User: How can a binder grip a site where greasy side chains lie among charges and exposed backbone? The target is a thioredoxin domain-containing protein from Tumebacillus.

Target: MHPKLRKFATLPLAALLAFGAAGCGTTASQGVLIPKANADSQAEPVTAVAGMISPNFSLLDYEGKRHDLSEYRGKPVLVNFWASWCGPCRQELPDLAAASTALRDRLQIVGVNLASQDAATVSQDLLKRNHVTYPNLLDTEGTVADAYGILVIPTSFLLDKNGKILEKIQGPLTKELLEQHLQKLK

Starting nanobody: QVQLVESGGGSVQAGGSLRLSCAASGNIDSLAAMGWFRQAPGKEREGVAALIIRSGSTYYADSVKGRFTVSLDNAKNTVYLQMNSLKPEDTALYYCAALDENSSAILLKPEGYDYWGQGTQVTVSA

Predicted starting complex, target first:
């Protein structure tokens, strides 16, 4: 039987904190990486950070209709990454549903279900039971979550009217927290 | 608190099979998922397979899809990893991990998993 002293080297909670600390970027003093090809870009820098234009995507909803993120330009957008098996994701759904209705003139909420690791029938039923009416799209290949650098869920991105990322929000949202984030846009 | 105990590791020739077990004990009623991860020398820990406890749904890394199967025995609170058609590149320390329902994670990424076993070595010789 090994002593428990070796557990200090593998604390999972510290790994989440190291994620933020490791991203300080003290060695990233190089110039600007500007992707040259805008129409058929093969560049894949991870750019879903505050101040950058959000990665575009084109995904199907639960009815098989295709939606592009760019179709929501014109007002602020909250892009919400979630899964049905995620407890905190389930806990935030009633508040997001209420906020979507109450804030519809000031905010568009767009859900992105991690469909590559979720069951579409289960996640759709959960949305129906919570009376969610905002668009929800299926990341069936996991490529959108990868492009946004998603490591934990729920994670949301608040975009301005032009698709620029204003804020990355990790953890469940309430209507009150979402209104606080929106206040910063005034 | 949840404790995870892996077993079933060992050495095999390429093309062989092994079955890993992970017995879970403690306050297990709140677990949302269990998964298998592996770490080869000099590499990052990577996801291998995961199972959603409520639905029984399973998910696999592309490198093992079709060769590995994760399953759950609810009566024994034990998750298995059946590894078939093993290759030398499957050589690694294999970890069982569990996710609490109130925690945030991506199933095949190690970030956010709450509980970890000590690991069991799998060695596949050419």
């Amino acid at each position: 039987m090994h002593p428990k002293l070796r557990k200090f080297a593998t604390l999972p909670l510290a790994a989440l904190l190291a994620f933020g600390a490791a991203g300080c970027g003290t060695t990233a003093s190089q110039g600007v990486l500007i992707p040259k090809a805008n129409a058929d870009s093969q560049a894949e820098p991870v750019t879903a950070v505050a101040g950058m234009i959000s990665p575009n995507f084109s995904l199907l909803d639960y009815e098989g209709k295709r939606h592009d993120l760019s179709e929501y330009r014109g007002k602020p957008v909250l892009v919400n990454f979630w899964a049905s098996w995620c407890g905190p994701c389930r806990q935030e759904l009633p508040d997001l549903a209420a906020a979507s209705t109450a804030l519809r003139d000031r905010l568009q909420i767009v859900g992105v279900n991690l469909a590559s690791q979720d069951a579409a029938t289960v996640s759709q039923d959960l949305l129906k039971r919570n009376h969610v009416t905002y668009p929800n799209l299926l990341d069936t290949e996991g490529t959108v979550a990868d492009a946004y650098g998603i490591l934990v869920i729920p994670t949301s991105f608040l975009l301005d009217k032009n698709g620029k990322i204003l804020e990355k929000i990790q953890g469940p949202l309430t209507k009150e927290l979402l209104e606080q984030h929106l206040q910063k846009l005034k | 608190q949840v404790q995870l105990v892996e077993s079933g590791g060992g050495s095999v020739q390429a093309g062989g099979s092994l079955r890993l077990s992970c017995a879970a004990s403690g306050n297990i009623d709140s677990l949302a998922a269990m998964g298998w991860f592996r770490q080869a020398p000099g590499k990052e820990r990577e996801g291998v397979a995961a199972l959603i406890i409520r639905s029984g749904s399973t998910y696999y890394a592309d490198s093992v899809k079709g060769r590995f199967t994760v399953s759950l025995d609810n009566a024994k609170n034990t998750v298995y990893l059946q590894m078939n058609s093993l290759k030398p590149e499957d050589t690694a320390l294999y970890y069982c991990a569990a996710l609490d329902e109130n925690s945030s994670a991506i199933l095949l990424k190690p970030e956010g998993y709450d509980y970890w076993g000590q690991g069991t070595q799998v060695t596949v010789s050419a």

Advisor: It must cover the nonpolar surface while giving polar groups partners. All structures here are predicted, and binding outcomes are computed from them, not measured. Numbering is sequential along each chain.

Initially, binder Ile52 in CDR2 and Leu99 and Leu107 in CDR3 surround target Trp85. Binder Ile106 lies against target Leu114, Ile150, Leu151 and Val152, while binder Glu101 pairs with target Arg90.

User: Would p.Tyr59Pro + p.Ser104Pro make the nanobody bind any differently?

Advisor: Yes, more weakly, by prediction. Binder position 59 loses target Ser116 and a hydrogen bond to Asp118's backbone, position 104 loses its bond to target Ile153, and the binder shifts. Proline cannot donate hydrogen bonds, so either swap could be responsible.

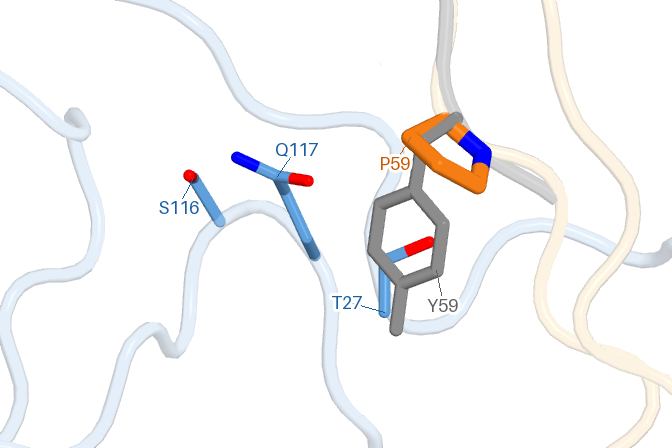
The p.Tyr59Pro swap near target Ser116 and Gln117, with the old side chain gray, the new orange and target residues blue. Dashes in these pictures mark polar contacts in a single prediction; the description keeps to bonds found in a majority of the models.

User: What happens to affinity with p.Arg54Ile + p.Lys109Asn?

Advisor: Predicted affinity falls. Removing binder Arg54 should relieve repulsion from target Arg90, but Ile54 finds no steady partner, and Asn109 only grazes target Leu151, where lysine rested.

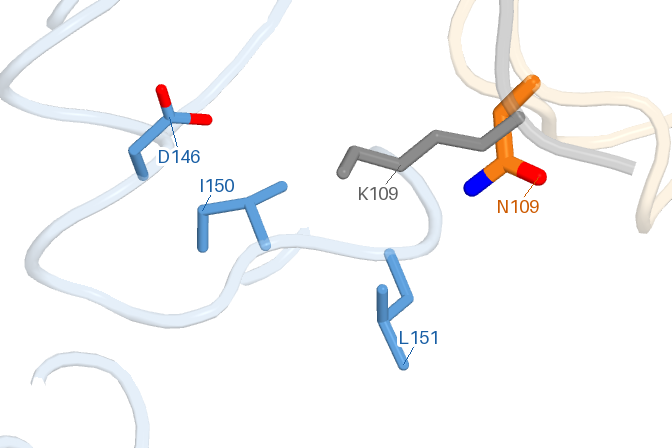
The p.Lys109Asn swap beside target Asp146, Ile150 and Leu151.

User: Is p.Ile52Val + p.Ser55Thr likely to hurt the interaction?

Advisor: No, it is predicted to help, and this becomes the current lead. The smaller Val52 still meets target Trp85, and binder position 55 has no steady contact before or after, so these contacts leave the gain unexplained.

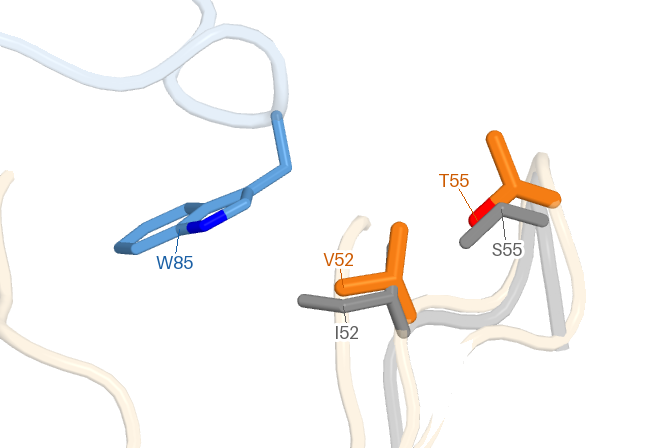
The p.Ile52Val + p.Ser55Thr swaps with target Trp85.

User: How would you describe the impact of p.Arg54Leu + p.Lys109Ser?

Advisor: Negative, the prediction suggests. In the current lead, binder Lys109 forms a salt bridge with target Asp146, bonds to Ile150's backbone and leans on Leu151. Serine merely brushes Leu151, and the binder moves. Those losses may outweigh any relief from removing Arg54's charge.

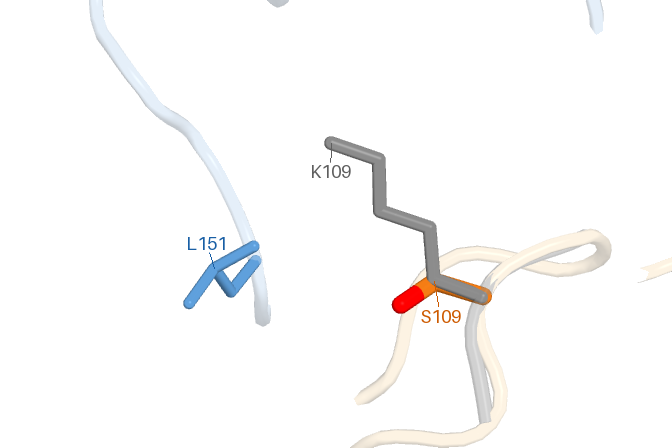
The p.Lys109Ser swap beside target Leu151.

User: Should we expect improvement from p.Tyr59Asn?

Advisor: No, expect a decline. The current lead's Tyr59 spans target Ser116, Gln117 and Asp118 and bonds to Ala119's backbone. Asparagine keeps Gln117 and bonds to Ser116's backbone, but probably covers too little of this loop.

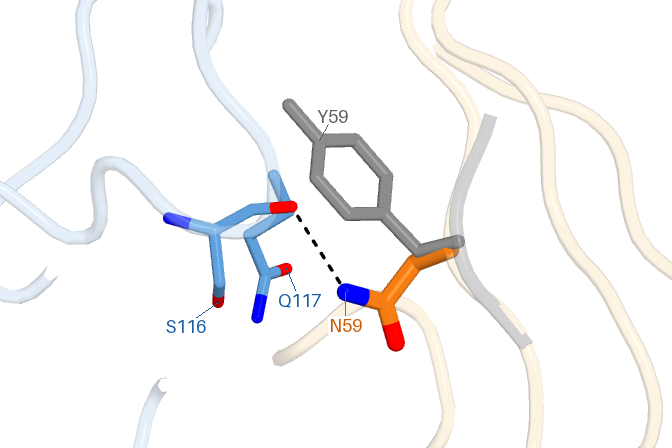
The p.Tyr59Asn swap beside target Ser116 and Gln117.

User: Would a p.Lys109Phe variant bind differently from the current lead?

Advisor: Yes, far more weakly, as modelled. The links to target Asp146 and Leu151 vanish, the ring only skims Ile150, and the binder shifts. This lone swap suggests that lysine's charged, hydrogen-bonding tip matters here and hydrophobic bulk is no substitute.

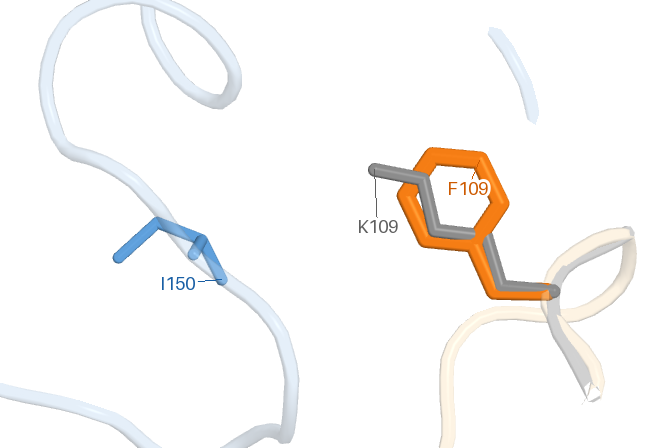
The p.Lys109Phe swap beside target Ile150.

User: What does p.Ser104Tyr + p.Ala105Phe do to affinity?

Advisor: Computed affinity falls sharply. Beforehand, binder Ser104 bonds to target Ile153's backbone, and Ala105 lightly touches target Trp85 and Leu151 through Ile153. The variant cannot be placed reliably. Two aromatic rings may overcrowd this stretch of CDR3.

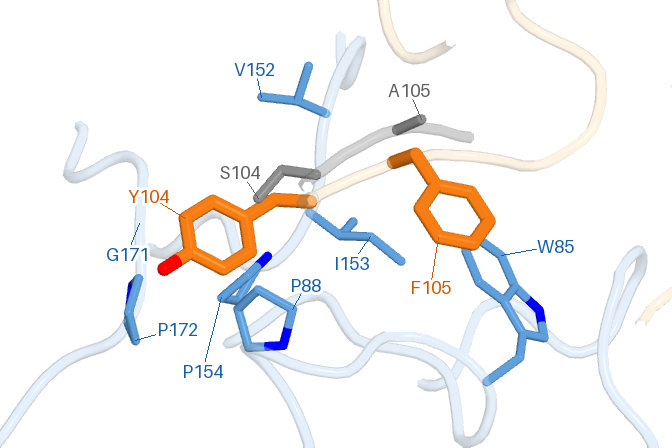
The p.Ser104Tyr + p.Ala105Phe swaps overlaid on the earlier pose, near target Trp85, Pro88, Val152 and Ile153.

User: Is p.Lys109Tyr + p.Glu111Met likely to hurt?

Advisor: Yes, weaker binding is predicted. Binder Tyr109 loses lysine's hold on target Asp146, Ile150 and Leu151, and Met111 scarcely reaches Leu151, which glutamate lay against. This fits the other Lys109 replacements, though both swaps may contribute.

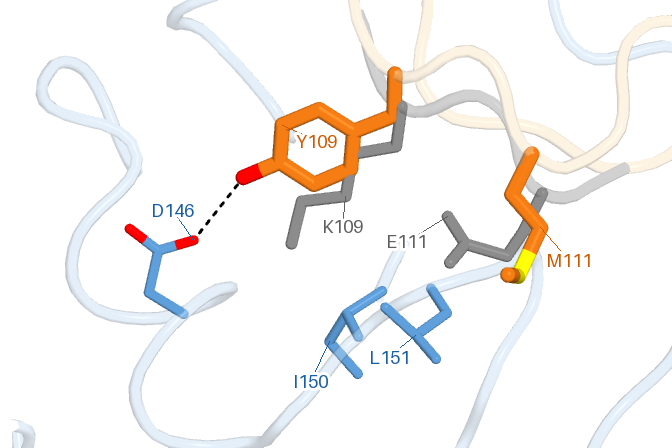
The p.Lys109Tyr + p.Glu111Met swaps beside target Asp146, Ile150 and Leu151.

User: What impact does p.Tyr59Lys have?

Advisor: Negligible, by prediction, so tyrosine stays. Lysine bonds to target Ser116 and rests on Gln117. Elsewhere, binder Thr55 meets target Ala119, and binder Ser104 and Ile106 gain contacts with target Ile153, perhaps offsetting the lost ring.

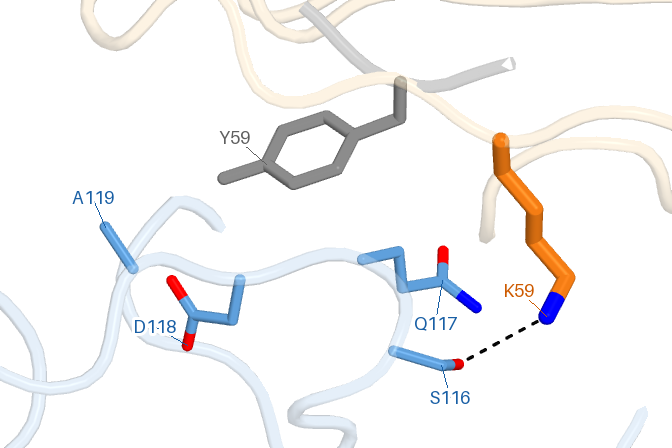
The p.Tyr59Lys swap beside target Ser116 through Ala119.

User: Should p.Leu99Arg + p.Asn102Val improve the binder?

Advisor: No, expect a steep decline. Binder Leu99 normally sits against target Trp85, while Asn102 just brushes target Pro88. No dependable arrangement emerges for the variant. Forcing a charge into the nonpolar cluster is a plausible cause, but this round doesn't isolate it.

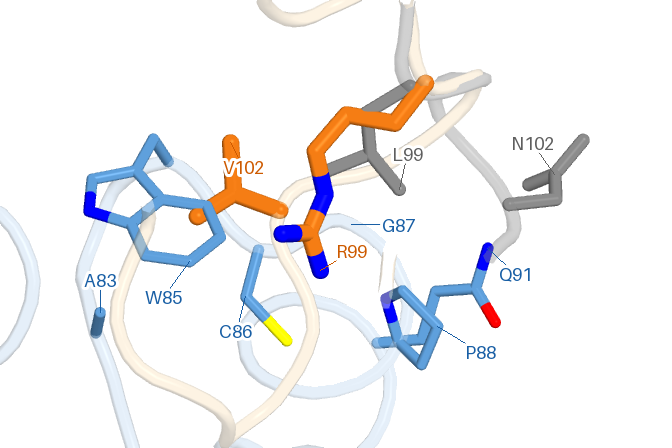
The p.Leu99Arg + p.Asn102Val swaps overlaid on the earlier pose, near target Trp85, Pro88 and Gln91.

User: Would p.Tyr59Leu + p.Ser104Lys change how strongly it binds?

Advisor: Yes, it is predicted to bind far more weakly. The swaps remove side chains that bond to the target backbone at Ala119 and Ile153, and the new contacts are too uncertain to describe. Lysine may fit poorly where the small serine sat.

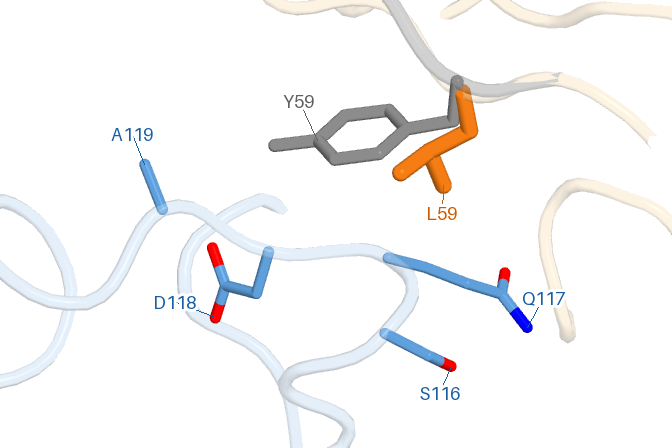
The p.Tyr59Leu swap overlaid on the earlier pose, near target Ser116 through Ala119.

User: What happens to affinity with p.Asn102Gly?

Advisor: Predicted affinity holds steady, and the swap is not kept. Either residue only grazes target Pro88, so this side chain apparently contributes little in the current lead.

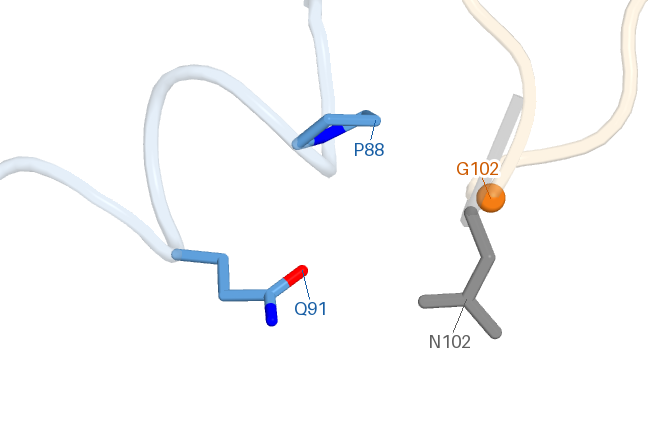
The p.Asn102Gly swap beside target Pro88 and Gln91.

User: Is p.Ala105Gly likely to hurt?

Advisor: No, it is expected to help, and it joins the current lead. Glycine still brushes target Trp85 and Ile153 as the binder resettles. Binder Ser104 now bonds to Ile153's backbone through its own backbone instead, and Ile106 gains contact with Ile153. Losing the methyl may let the loop fit more snugly, although similar contacts accompany p.Tyr59Lys without a net gain.

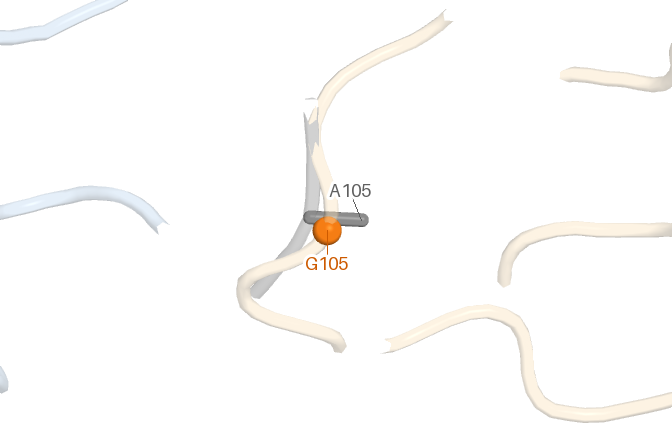
The p.Ala105Gly swap, with no target residue near enough to draw.

User: How would you describe the impact of p.Tyr115Trp?

Advisor: Negligible, as computed, so Tyr115 stays. Neither ring at this CDR3 position makes lasting contact with the target, which probably explains the indifference.

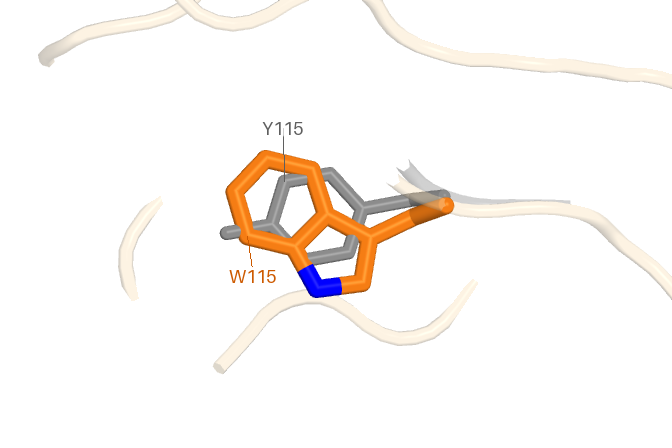
The p.Tyr115Trp swap, with no target residue near enough to draw.

User: Should we expect improvement from p.Glu111Lys + p.Tyr113Val?

Advisor: No, expect no meaningful change, and the current lead stands. Binder Lys111 keeps target Leu151 and adds Val152, while position 113 remains without a steady partner. The binder shifts, and its Tyr59 bonds to target Asp118's backbone. Negative charge at 111 seems dispensable.

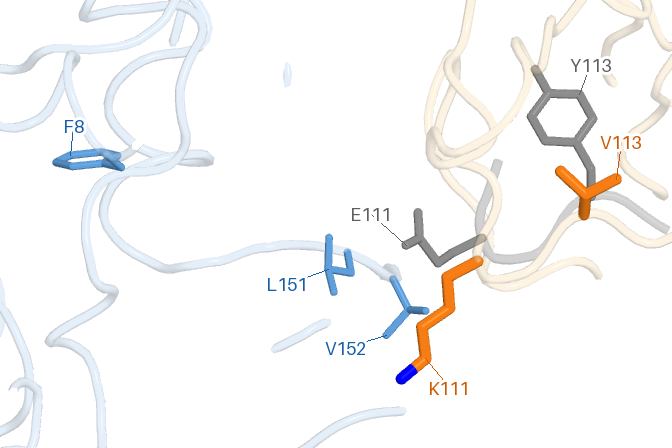
The p.Glu111Lys + p.Tyr113Val swaps with target Phe8, Leu151 and Val152.

User: Would p.Gly105Arg leave it binding any differently?

Advisor: Yes, far more weakly, by prediction. Glycine lightly touches target Trp85 and Ile153, whereas the arginine variant has no trustworthy placement. A long, charged side chain probably lacks room here.

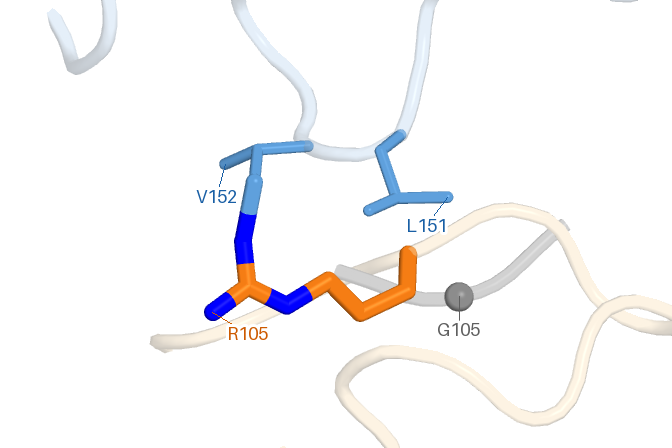
The p.Gly105Arg swap with target Leu151 and Val152.

User: Which design comes out best, and what does this target want?

Advisor: The best carries p.Ile52Val + p.Ser55Thr + p.Ala105Gly. It is predicted to bind far better than the start, with a confidently modelled interface.

Final design: QVQLVESGGGSVQAGGSLRLSCAASGNIDSLAAMGWFRQAPGKEREGVAALVIRTGSTYYADSVKGRFTVSLDNAKNTVYLQMNSLKPEDTALYYCAALDENSSGILLKPEGYDYWGQGTQVTVSA

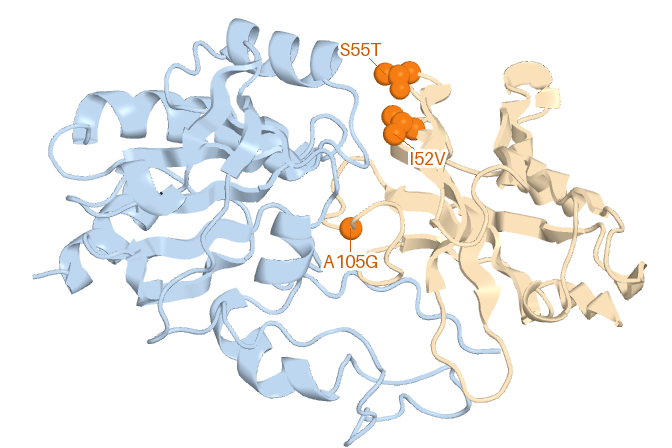
The final complex, target pale blue and binder pale orange, with side chains that differ from the start as orange spheres.

The predictions favor aliphatic side chains on the target's nonpolar patches: binder Val52, Leu99 and Leu107 around Trp85, and binder Ile106 against Leu114 and Ile150 through Ile153. Polar links join binder Glu101 to target Gly87 and Arg90, Asn102 to target Gln91, and Ser104 to target Ile153. Positions 101, 106 and 107 are never varied, so their importance is inferred from contacts alone.

At binder position 59, tyrosine or lysine suits the target's Ser116 loop better than asparagine. Lysine is favored at 109, since every variant replacing it fares worse, although it is not among the final model's steady contacts. Binder Arg54 remains near target Arg90, and its removal is never tested alone.

The predictions also favor a compact CDR3 beside target Ile153, with serine at 104 and glycine at 105. They argue against bulk at 105 and, from paired swaps only, against proline at 59 or 104, large residues at 104 and charge at 99.